# Nanobody variants against a glutaredoxin domain-containing protein

The target is a glutaredoxin domain-containing protein from the TACK group of archaea.

Target sequence: MVTKVKLYVSPQCPRCEVLKKALNEMGVKYDVLDISESDVMADLVMKDIFLTETPALELGNRFFYAEDLFNGDKLLIDKLREILKSKEEG

Starting nanobody: QLQLVESGGGLVQAGGSLRLSCTASGSIDGMGWFRQGPGKEREFVASLSKSGGSTTYVDSVKGRFTISRDNAKNTLYLQMNSLKSEDTAVYYCAADWRRGYEKTVHWGKGTRVTVSS

Predicted starting complex, target first:
Amino acid sequence: MVTKVKLYVSPQCPRCEVLKKALNEMGVKYDVLDISESDVMADLVMKDIFLTETPALELGNRFFYAEDLFNGDKLLIDKLREILKSKEEG
Amino acid sequence: QLQLVESGGGLVQAGGSLRLSCTASGSIDGMGWFRQGPGKEREFVASLSKSGGSTTYVDSVKGRFTISRDNAKNTLYLQMNSLKSEDTAVYYCAADWRRGYEKTVHWGKGTRVTVSS
């Protein structure tokens, strides 16, 4: 099974744009979900997840949050590659 | 052990304003507001990150509602301006509470807002 990558974003999110660019440069295909849309956050709350920061990545059944992926405004690119490589192999 | 207590709801005329408060009994990560209108599912309204530097609003409240936090009082606020009948709902405070690798959402009991036309 191919692991589905979901990218959670919000309006006016500079870090979301940084992560999108990195994923695009890596050739990763992903779906974009905007948490300001009521259905998106409603679905997350059913999973006992309330996102108060963006971006976040969902890979399979795992979530990676902004504090996992960024140091301040700086994307932790090596960690992102590691996360994506392990999902690709799995 | 985490308790969230909302206050500030009431009856207000369309175009009016209300300020909701939510006081937390302990340390929390991010916080936000949801609401549930009559016969509707609970929907997201606004959120504020742990640091307070990131806010998110559902489109229907942008420009009218402002979320803020007073760390000294451990209190979350929702300033609601230009209220419409569609804003009538029970408003719930929610907290994103992460302890190590366990994550849960904690909810208050809600405060009722009624907007009359």
């Amino acid at each position: 099974m191919v692991t589905k990558v979901k990218l959670y974003v919000s309006p006016q999110c500079p870090r979301c744009e940084v992560l999108k660019k990195a994923l695009n440069e890596m050739g990763v295909k992903y779906d974009v979900l905007d948490i300001s849309e009521s259905d998106v956050m409603a679905d997350l709350v059913m999973k006992d997840i309330f996102l108060t920061e963006t971006p976040a990545l969902e890979l399979g059944n795992r979530f990676f949050y902004a504090e996992d992926l960024f140091n301040g405004d700086k994307l932790l690119i090596d960690k992102l590659r590691e996360i994506l490589k392990s999902k690709e192999e799995g | 052990q985490l308790q969230l207590v909302e206050s500030g709801g009431g009856l207000v005329q369309a175009g009016g304003s209300l300020r909701l408060s939510c006081t937390a009994s302990g340390s929390i990560d991010g916080m936000g507001w949801f609401r549930q209108g009559p016969g509707k599912e609970r929907e997201f309204v606004a959120s504020l990150s742990k640091s307070g530097g990131s806010t998110t609003y559902v489109d229907s409240v942008k420009g009218r509602f402002t979320i803020s936090r007073d760390n000294a009082k451990n209190t979350l606020y929702l300033q609601m301006n230009s209220l419409k009948s569609e804003d009538t709902a029970v408003y719930y405070c929610a907290a994103d509470w992460r302890r190590g690798y366990e994550k849960t959402v904690h909810w208050g009991k809600g405060t009722r807002v009624t907007v009359s036309s």

The site centres on target loop residues Asp48, Ile49 and Phe50, with Thr52 and Glu53 just beyond. Around them the target offers helical Met41 and Val45, loop residues Ile35 and Ser36, strand residues Phe63 and Tyr65, and the acidic helical pair Glu67 and Asp68.

Numbering is sequential along each chain, with no antibody scheme, and residues are the nanobody's unless assigned to the target. All structures and effects on binding are computed, and none has been tested experimentally.

## Variant 1

We begin with p.Asp96Ser, p.Tyr101Gly and p.Val105Ala. Asp96 grazes target Phe50 and Thr52, and Tyr101 has no steady partner. Val105 lies against target Asp48, Ile49 and Phe50, its backbone hydrogen-bonding to the aspartate. With these mutations, predicted binding strengthens, and all three are kept.

Ser96 packs against target Phe50 and hydrogen-bonds to its backbone, as does the main chain of Lys103. Glu102 now reaches target Ile49 and Tyr65. Smaller side chains may let the loop settle closer, though no single mutation can be credited.

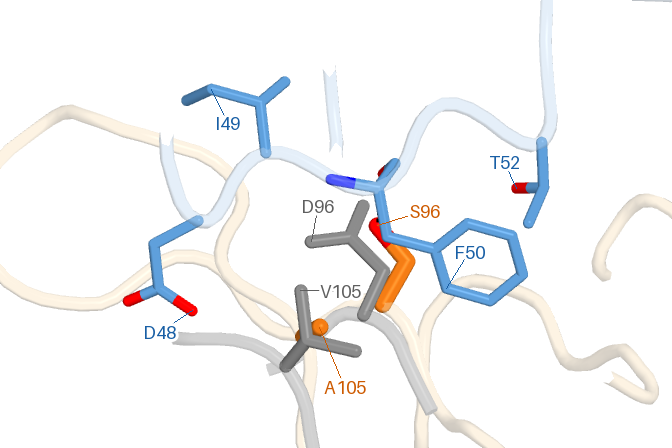
Close-up of p.Val105Ala and p.Asp96Ser, with old side chains gray, new ones orange, and target Asp48, Ile49, Phe50 and Thr52 blue. These views use one predicted model apiece and draw its polar contacts as dashes; some don't hold up in repeat predictions, and the text doesn't count them.

## Variant 2

Next come p.Gly32Phe and p.Ser47Gln. Gly32 brushes target Phe50, and Ser47 rests against it. This variant is predicted to perform far worse than the best design so far. It has no reliable bound position, so crowding around target Phe50 is only a guess.

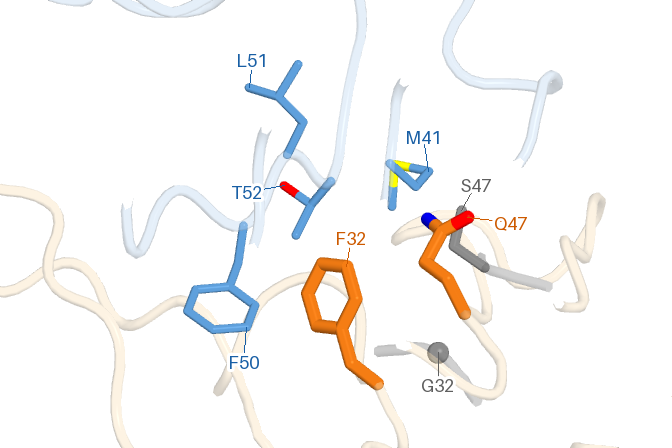
The mutations p.Ser47Gln and p.Gly32Phe beside target Met41, Phe50 and Thr52.

## Variant 3

Here p.Ser96Trp replaces the serine bonded to target Phe50. Alongside it, p.Arg98Ile replaces an arginine that lies on target Tyr65 and forms salt bridges with target Glu67 and Asp68. The prediction classes the pair as strongly affinity-reducing. No convincing complex emerges; added bulk and lost charge pairing are both plausible causes.

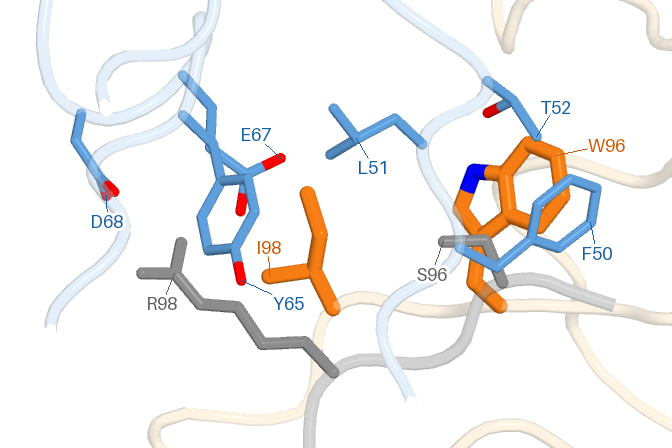
The mutations p.Arg98Ile and p.Ser96Trp, laid onto the earlier design's pose, with target Phe50, Tyr65, Glu67 and Asp68.

## Variant 4

This variant combines p.Trp97Val and p.Glu102Leu. Trp97 makes no lasting contact, while Glu102 touches target Ile49 and Phe63 and hydrogen-bonds to target Tyr65. The pair appears to improve modelled binding and is carried forward.

Leu102 gives up the hydrogen bond but stays against target Ile49 and Phe63, a hydrophobic patch that probably suits it better than a carboxylate. Val97 has no steady partner either, though it could contribute indirectly.

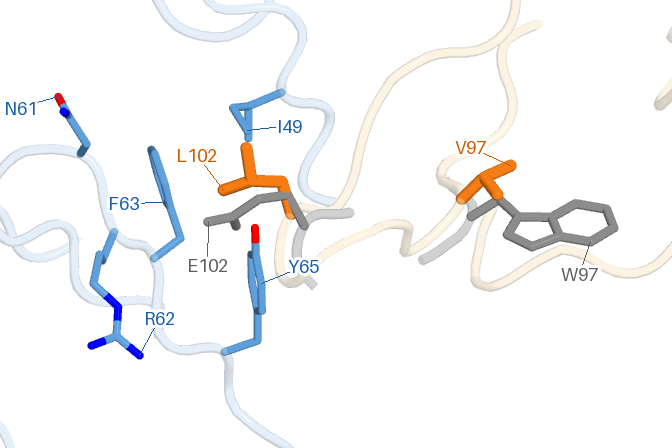
The mutations p.Glu102Leu and p.Trp97Val with target Ile49, Phe63 and Tyr65.

## Variant 5

The mutations are p.Leu102Thr and p.Lys103Met. Leu102 sits on target Ile49 and Phe63. Lys103 bonds through its backbone to target Phe50 and Tyr65, lies along that tyrosine, and pairs with target Glu67. Binding is expected to stay about the same, and the pair is not adopted.

Thr102 retains only target Ile49, while Met103 keeps everything but the salt bridge. At target Asp48, Thr104 loses its packing and Ala105 gains a main-chain hydrogen bond. Gains and losses may cancel.

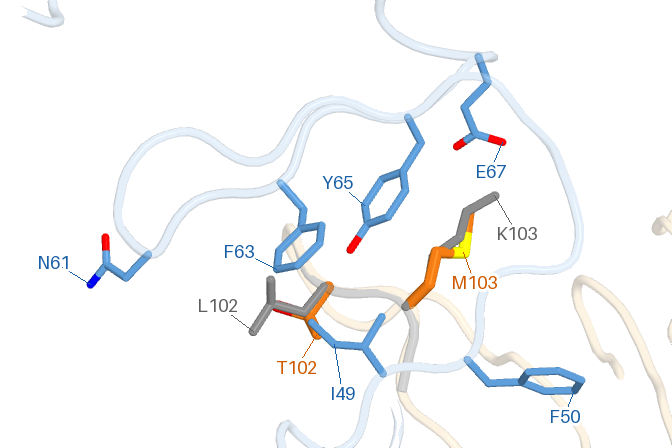
The mutations p.Lys103Met and p.Leu102Thr with target Ile49, Phe50, Phe63, Tyr65 and Glu67.

## Variant 6

Now p.Gly30Ser and p.Leu48Phe alter residues that skim target Thr52, and p.Leu102Gly alters the leucine on target Ile49 and Phe63. The variant's computed performance is far below that of the best design so far. Its placement is uncertain, but glycine at 102 would remove hydrophobic packing and might loosen the loop.

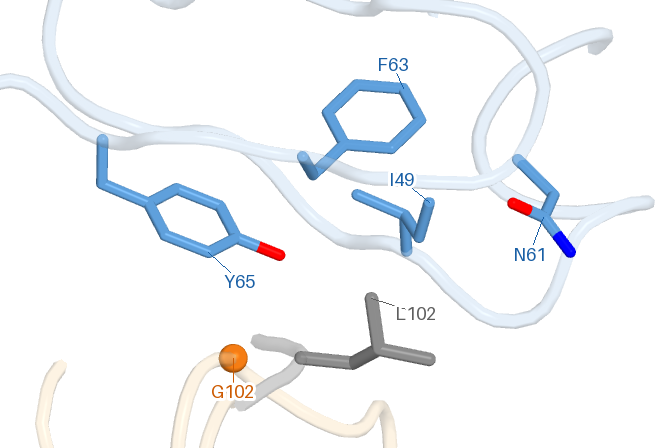
The mutation p.Leu102Gly with target Ile49, Phe63 and Tyr65.

## Variant 7

This set is p.Gly32Lys, p.Thr56Ser and p.Ser96Phe. Gly32 and Ser96 both adjoin target Phe50, while Thr56 rests on target Ile35 and Ser36. The predicted effect is a large reduction in affinity, with no dependable binding geometry. As in variants 2 and 3, there may be too little room for bulk beside target Phe50.

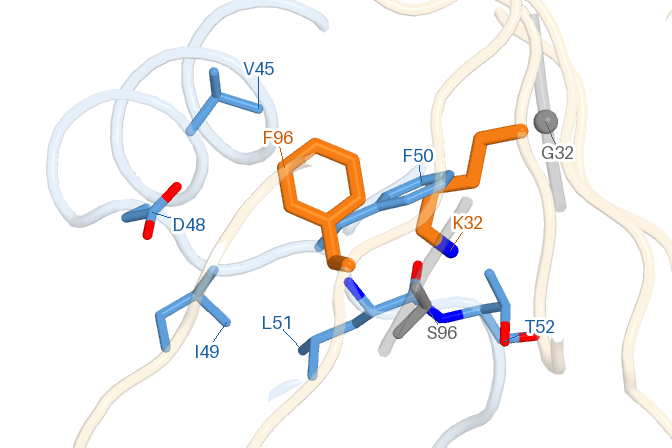
The mutations p.Ser96Phe and p.Gly32Lys, superimposed on the earlier design's pose, with target Val45, Phe50 and Thr52.

## Variant 8

Here we have p.Ser96Ala, p.Lys103Ser and p.Thr104Val. Ser96 bonds to target Phe50, Lys103 engages target Phe50, Tyr65 and Glu67, and Thr104 leans on target Asp48. Together they appear to impair modelled binding severely.

Ala96 still packs but lacks the hydrogen-bonding hydroxyl. Ser103 keeps the backbone bonds without the salt bridge, and Val104 scarcely reaches target Asp48. New hydrogen bonds from Ser103 to target Phe50 and from Ala105 to target Asp48 apparently do not compensate.

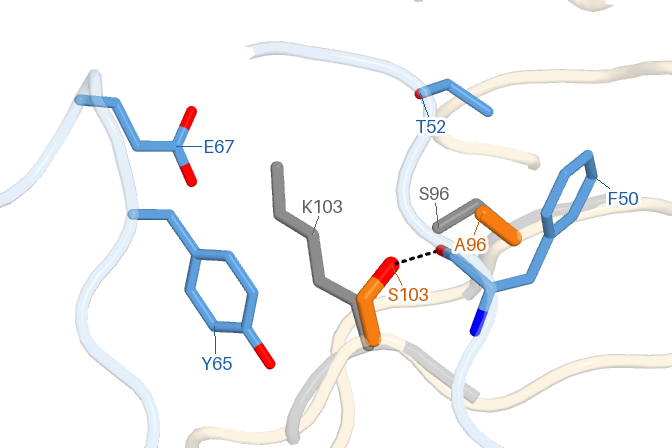
The mutations p.Lys103Ser and p.Ser96Ala with target Phe50, Tyr65 and Glu67.

## Variant 9

This time p.Lys103Met comes with p.Leu48Tyr and p.Thr56Asn. Lys103 lies on target Tyr65 and pairs with target Glu67, Leu48 grazes target Thr52, and Thr56 contacts target Ile35 and Ser36. With these applied, binding is predicted to strengthen, and this becomes the best design so far.

Met103 preserves the backbone bonds and tyrosine packing, and Ala105 gains a main-chain bond to target Asp48. Tyr48 remains peripheral, and Asn56 keeps only target Ser36. The salt bridge goes, as does packing of Leu102 on target Ile49 and Thr104 on target Asp48. These contacts do not readily explain the gain.

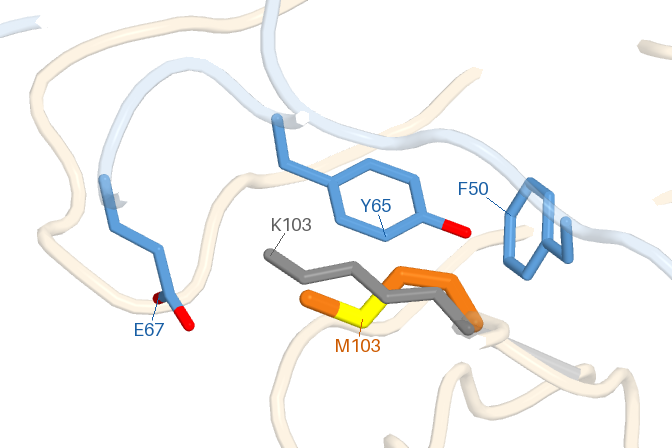
The mutation p.Lys103Met with target Phe50, Tyr65 and Glu67.

## Variant 10

The mutations p.Gly32Asn and p.Ser96Met fall beside target Phe50, while p.Arg98Ser replaces the arginine engaging target Tyr65, Glu67 and Asp68. In the model, this variant fares far worse than the best design so far and cannot be placed with confidence. Crowding and loss of the positive charge are again likely suspects.

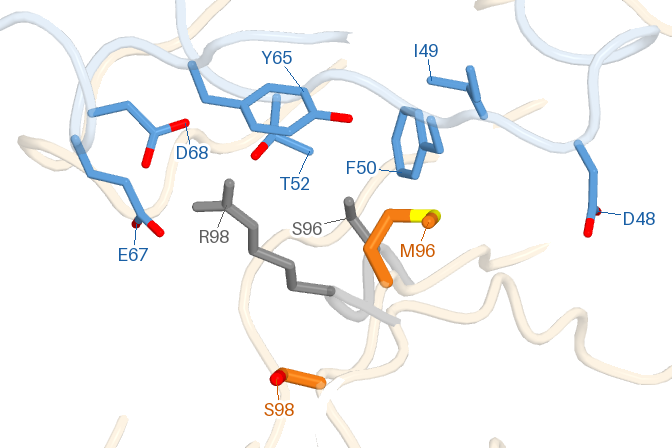
The mutations p.Ser96Met and p.Arg98Ser, overlaid on the earlier design's pose, with target Phe50, Tyr65, Glu67 and Asp68.

## Variant 11

Next are p.Gly30Ser, p.Ser51Asp and p.Asn56Asp. Gly30 and Ser51 lightly touch target Thr52 and Glu53, respectively, and Asn56 rests on target Ser36. The set is computed to be strongly affinity-reducing, and its bound orientation is unresolved. New carboxylates might be repelled near target Glu53, or position 30 may need glycine's flexibility, which would also fit variant 6.

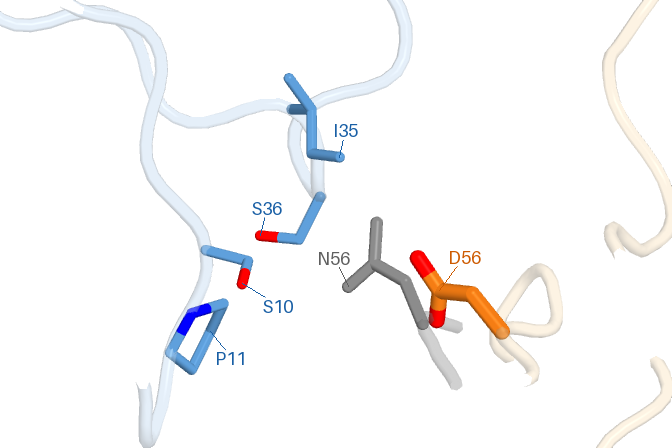
The mutation p.Asn56Asp with target Ser10, Pro11, Ile35 and Ser36.

## Variant 12

Here p.Leu102Glu replaces the leucine on target Phe63, and p.Met103Ser the methionine whose backbone bonds to target Phe50 and Tyr65. The pair appears to weaken predicted binding greatly.

Glu102 only brushes target Tyr65, and Ser103 packs there without the backbone bonds. The loop probably loses its seating, outweighing relief of a like-charge approach between Asp29 and target Glu67.

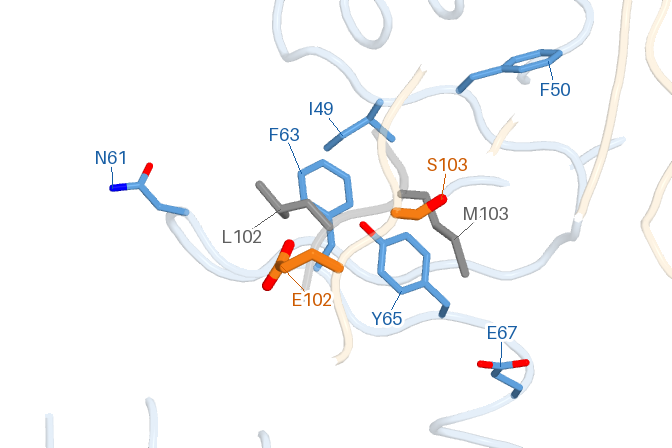
The mutations p.Met103Ser and p.Leu102Glu with target Phe50, Phe63 and Tyr65.

## Variant 13

This variant carries p.Gly101Ile and p.Met103Tyr. Gly101 skims target Phe63 and Tyr65, and Met103 lies against that tyrosine. With both applied, binding is expected to weaken.

Yet Tyr103 keeps the backbone bonds and adds packing and a hydrogen bond with target Glu67, while the Ile101 backbone bonds to target Tyr65. The contacts leave the loss unexplained, although larger residues might strain the loop.

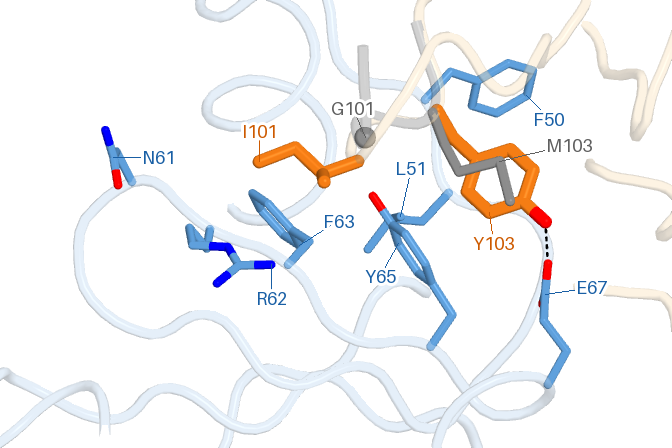
The mutations p.Met103Tyr and p.Gly101Ile with target Phe50, Phe63, Tyr65 and Glu67.

## Variant 14

Now come p.Tyr48Asn, p.Ser49Phe and p.Ser54Ala. Ser49 sits against target Glu53, Tyr48 grazes target Thr52, and Ser54 grazes both. Predicted performance falls far below the best design so far.

Phe49 spreads across target Ile35, Thr52 and Glu53, while Asn48 stays marginal and Ala54 loses contact. Ser96 gains a bond to target Thr52, and Met103 reaches target Leu51 and Glu53. The extra contacts may reflect an unfavorable shift in the interface.

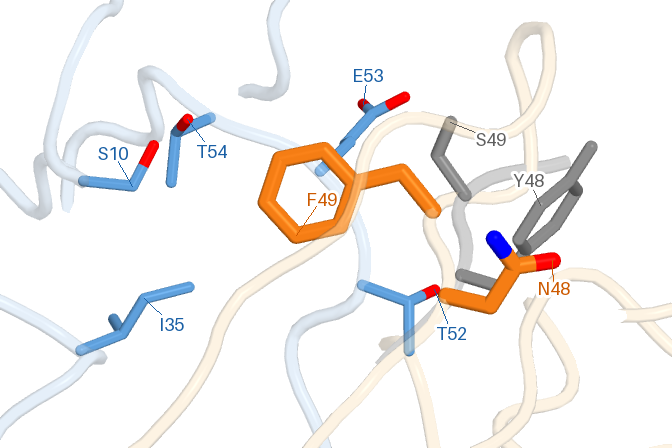
The mutations p.Ser49Phe and p.Tyr48Asn with target Ile35, Thr52 and Glu53.

## Variant 15

The mutations p.Tyr48Ile, p.Ser96Gln and p.Leu102Glu change residues facing target Thr52, Phe50 and Phe63, respectively. The model classes them as sharply affinity-reducing.

Gln96 keeps the serine's interactions and adds a bond to target Thr52, which Ile48 only brushes. Glu102, however, has no steady contact, Ser47 leaves target Phe50, and Asn56 leaves target Ser36. As in variant 12, a charge at 102 seems poorly suited to the hydrophobic patch.

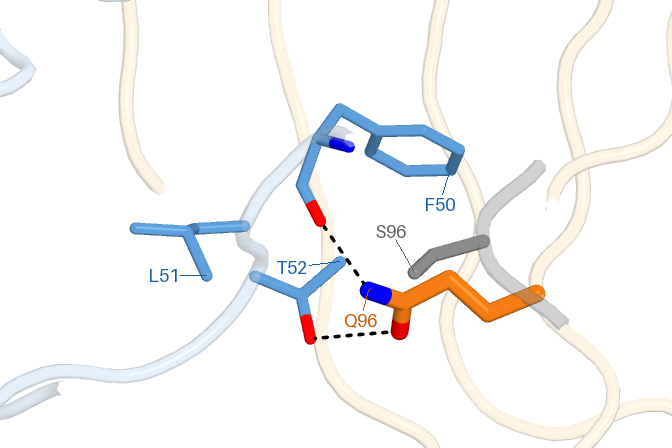
The mutation p.Ser96Gln with target Phe50, Leu51 and Thr52.

## Variant 16

This set is p.Asn56Tyr, p.Thr104Tyr and p.Ala105Val. Asn56 touches target Ser36, Thr104 skims target Asp48 and Phe50, and Ala105 shares a main-chain bond with target Asp48. The changes appear to impair computed binding.

Tyr56 meets target Ile35 and hydrogen-bonds to target Ser10, while Tyr104 finds no steady partner. Val105 packs along target Asp48 to Phe50 but lacks the main-chain bond. Met103 also loses its bond to target Phe50, and Leu102 leaves target Phe63, suggesting that bulk displaces the loop.

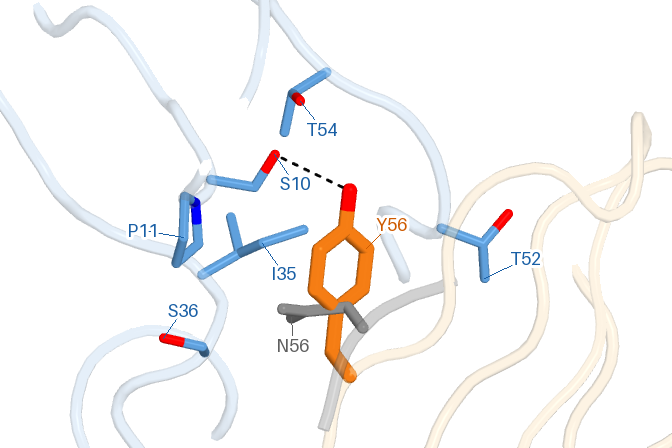
The mutation p.Asn56Tyr with target Ser10, Ile35 and Ser36.

## Variant 17

Here p.Ala95Tyr joins p.Leu102Trp and p.Met103Arg. Ala95 just reaches target Phe50, while Leu102 and Met103 rest on target Phe63 and Tyr65, respectively. With these mutations, binding is predicted to weaken greatly.

Trp102 covers target Ile49 and Phe63, Arg103 adds a salt bridge to target Glu67, and Tyr95 remains marginal. However, Phe34 loses target Met41, and Ala105 loses its bond to target Asp48. Accommodating the larger residues may disturb the fit elsewhere.

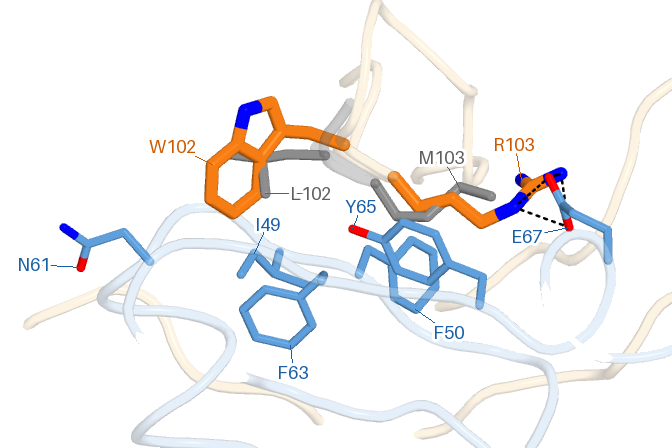
The mutations p.Met103Arg and p.Leu102Trp with target Ile49, Phe63, Tyr65 and Glu67.

## What this target wants from a binder

The best design overall is variant 9, which includes the mutations of variants 1 and 4. It is predicted to bind far better than the start, with moderate confidence in the modelled interface.

Final nanobody: QLQLVESGGGLVQAGGSLRLSCTASGSIDGMGWFRQGPGKEREFVASYSKSGGSTNYVDSVKGRFTISRDNAKNTLYLQMNSLKSEDTAVYYCAASVRRGGLMTAHWGKGTRVTVSS

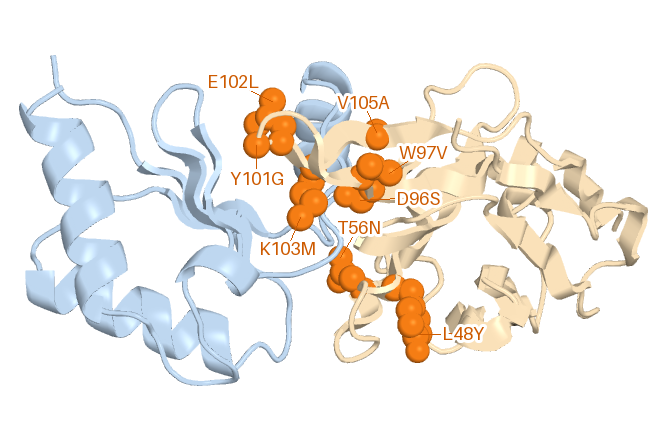
The final complex, with the target pale blue, the nanobody pale orange, and side chains that differ from the start as orange spheres.

The predictions favor enclosing target Phe50 with aromatic Phe34 and small Ser47, Ala94 and Ser96, the last also hydrogen-bonding to its backbone. Phe34, Phe44 and Trp107 cover target Met41 and Val45. The favored loop has a positive Arg98 for target Glu67 and Asp68, medium-sized hydrophobic residues at 102 and 103 for target Phe63 and Tyr65, and a small Ala105. Main-chain bonds from 103 and 105 tie it to the target's loop.

They disfavor bulk at 32, 49, 96, 101 and 105, replacing Gly30 or Arg98, glutamate or glycine at 102, and serine at 103. Each preference is inferred from combined mutations. Extra side-chain contacts alone are a poor guide, since several variants gain them while predicted binding falls.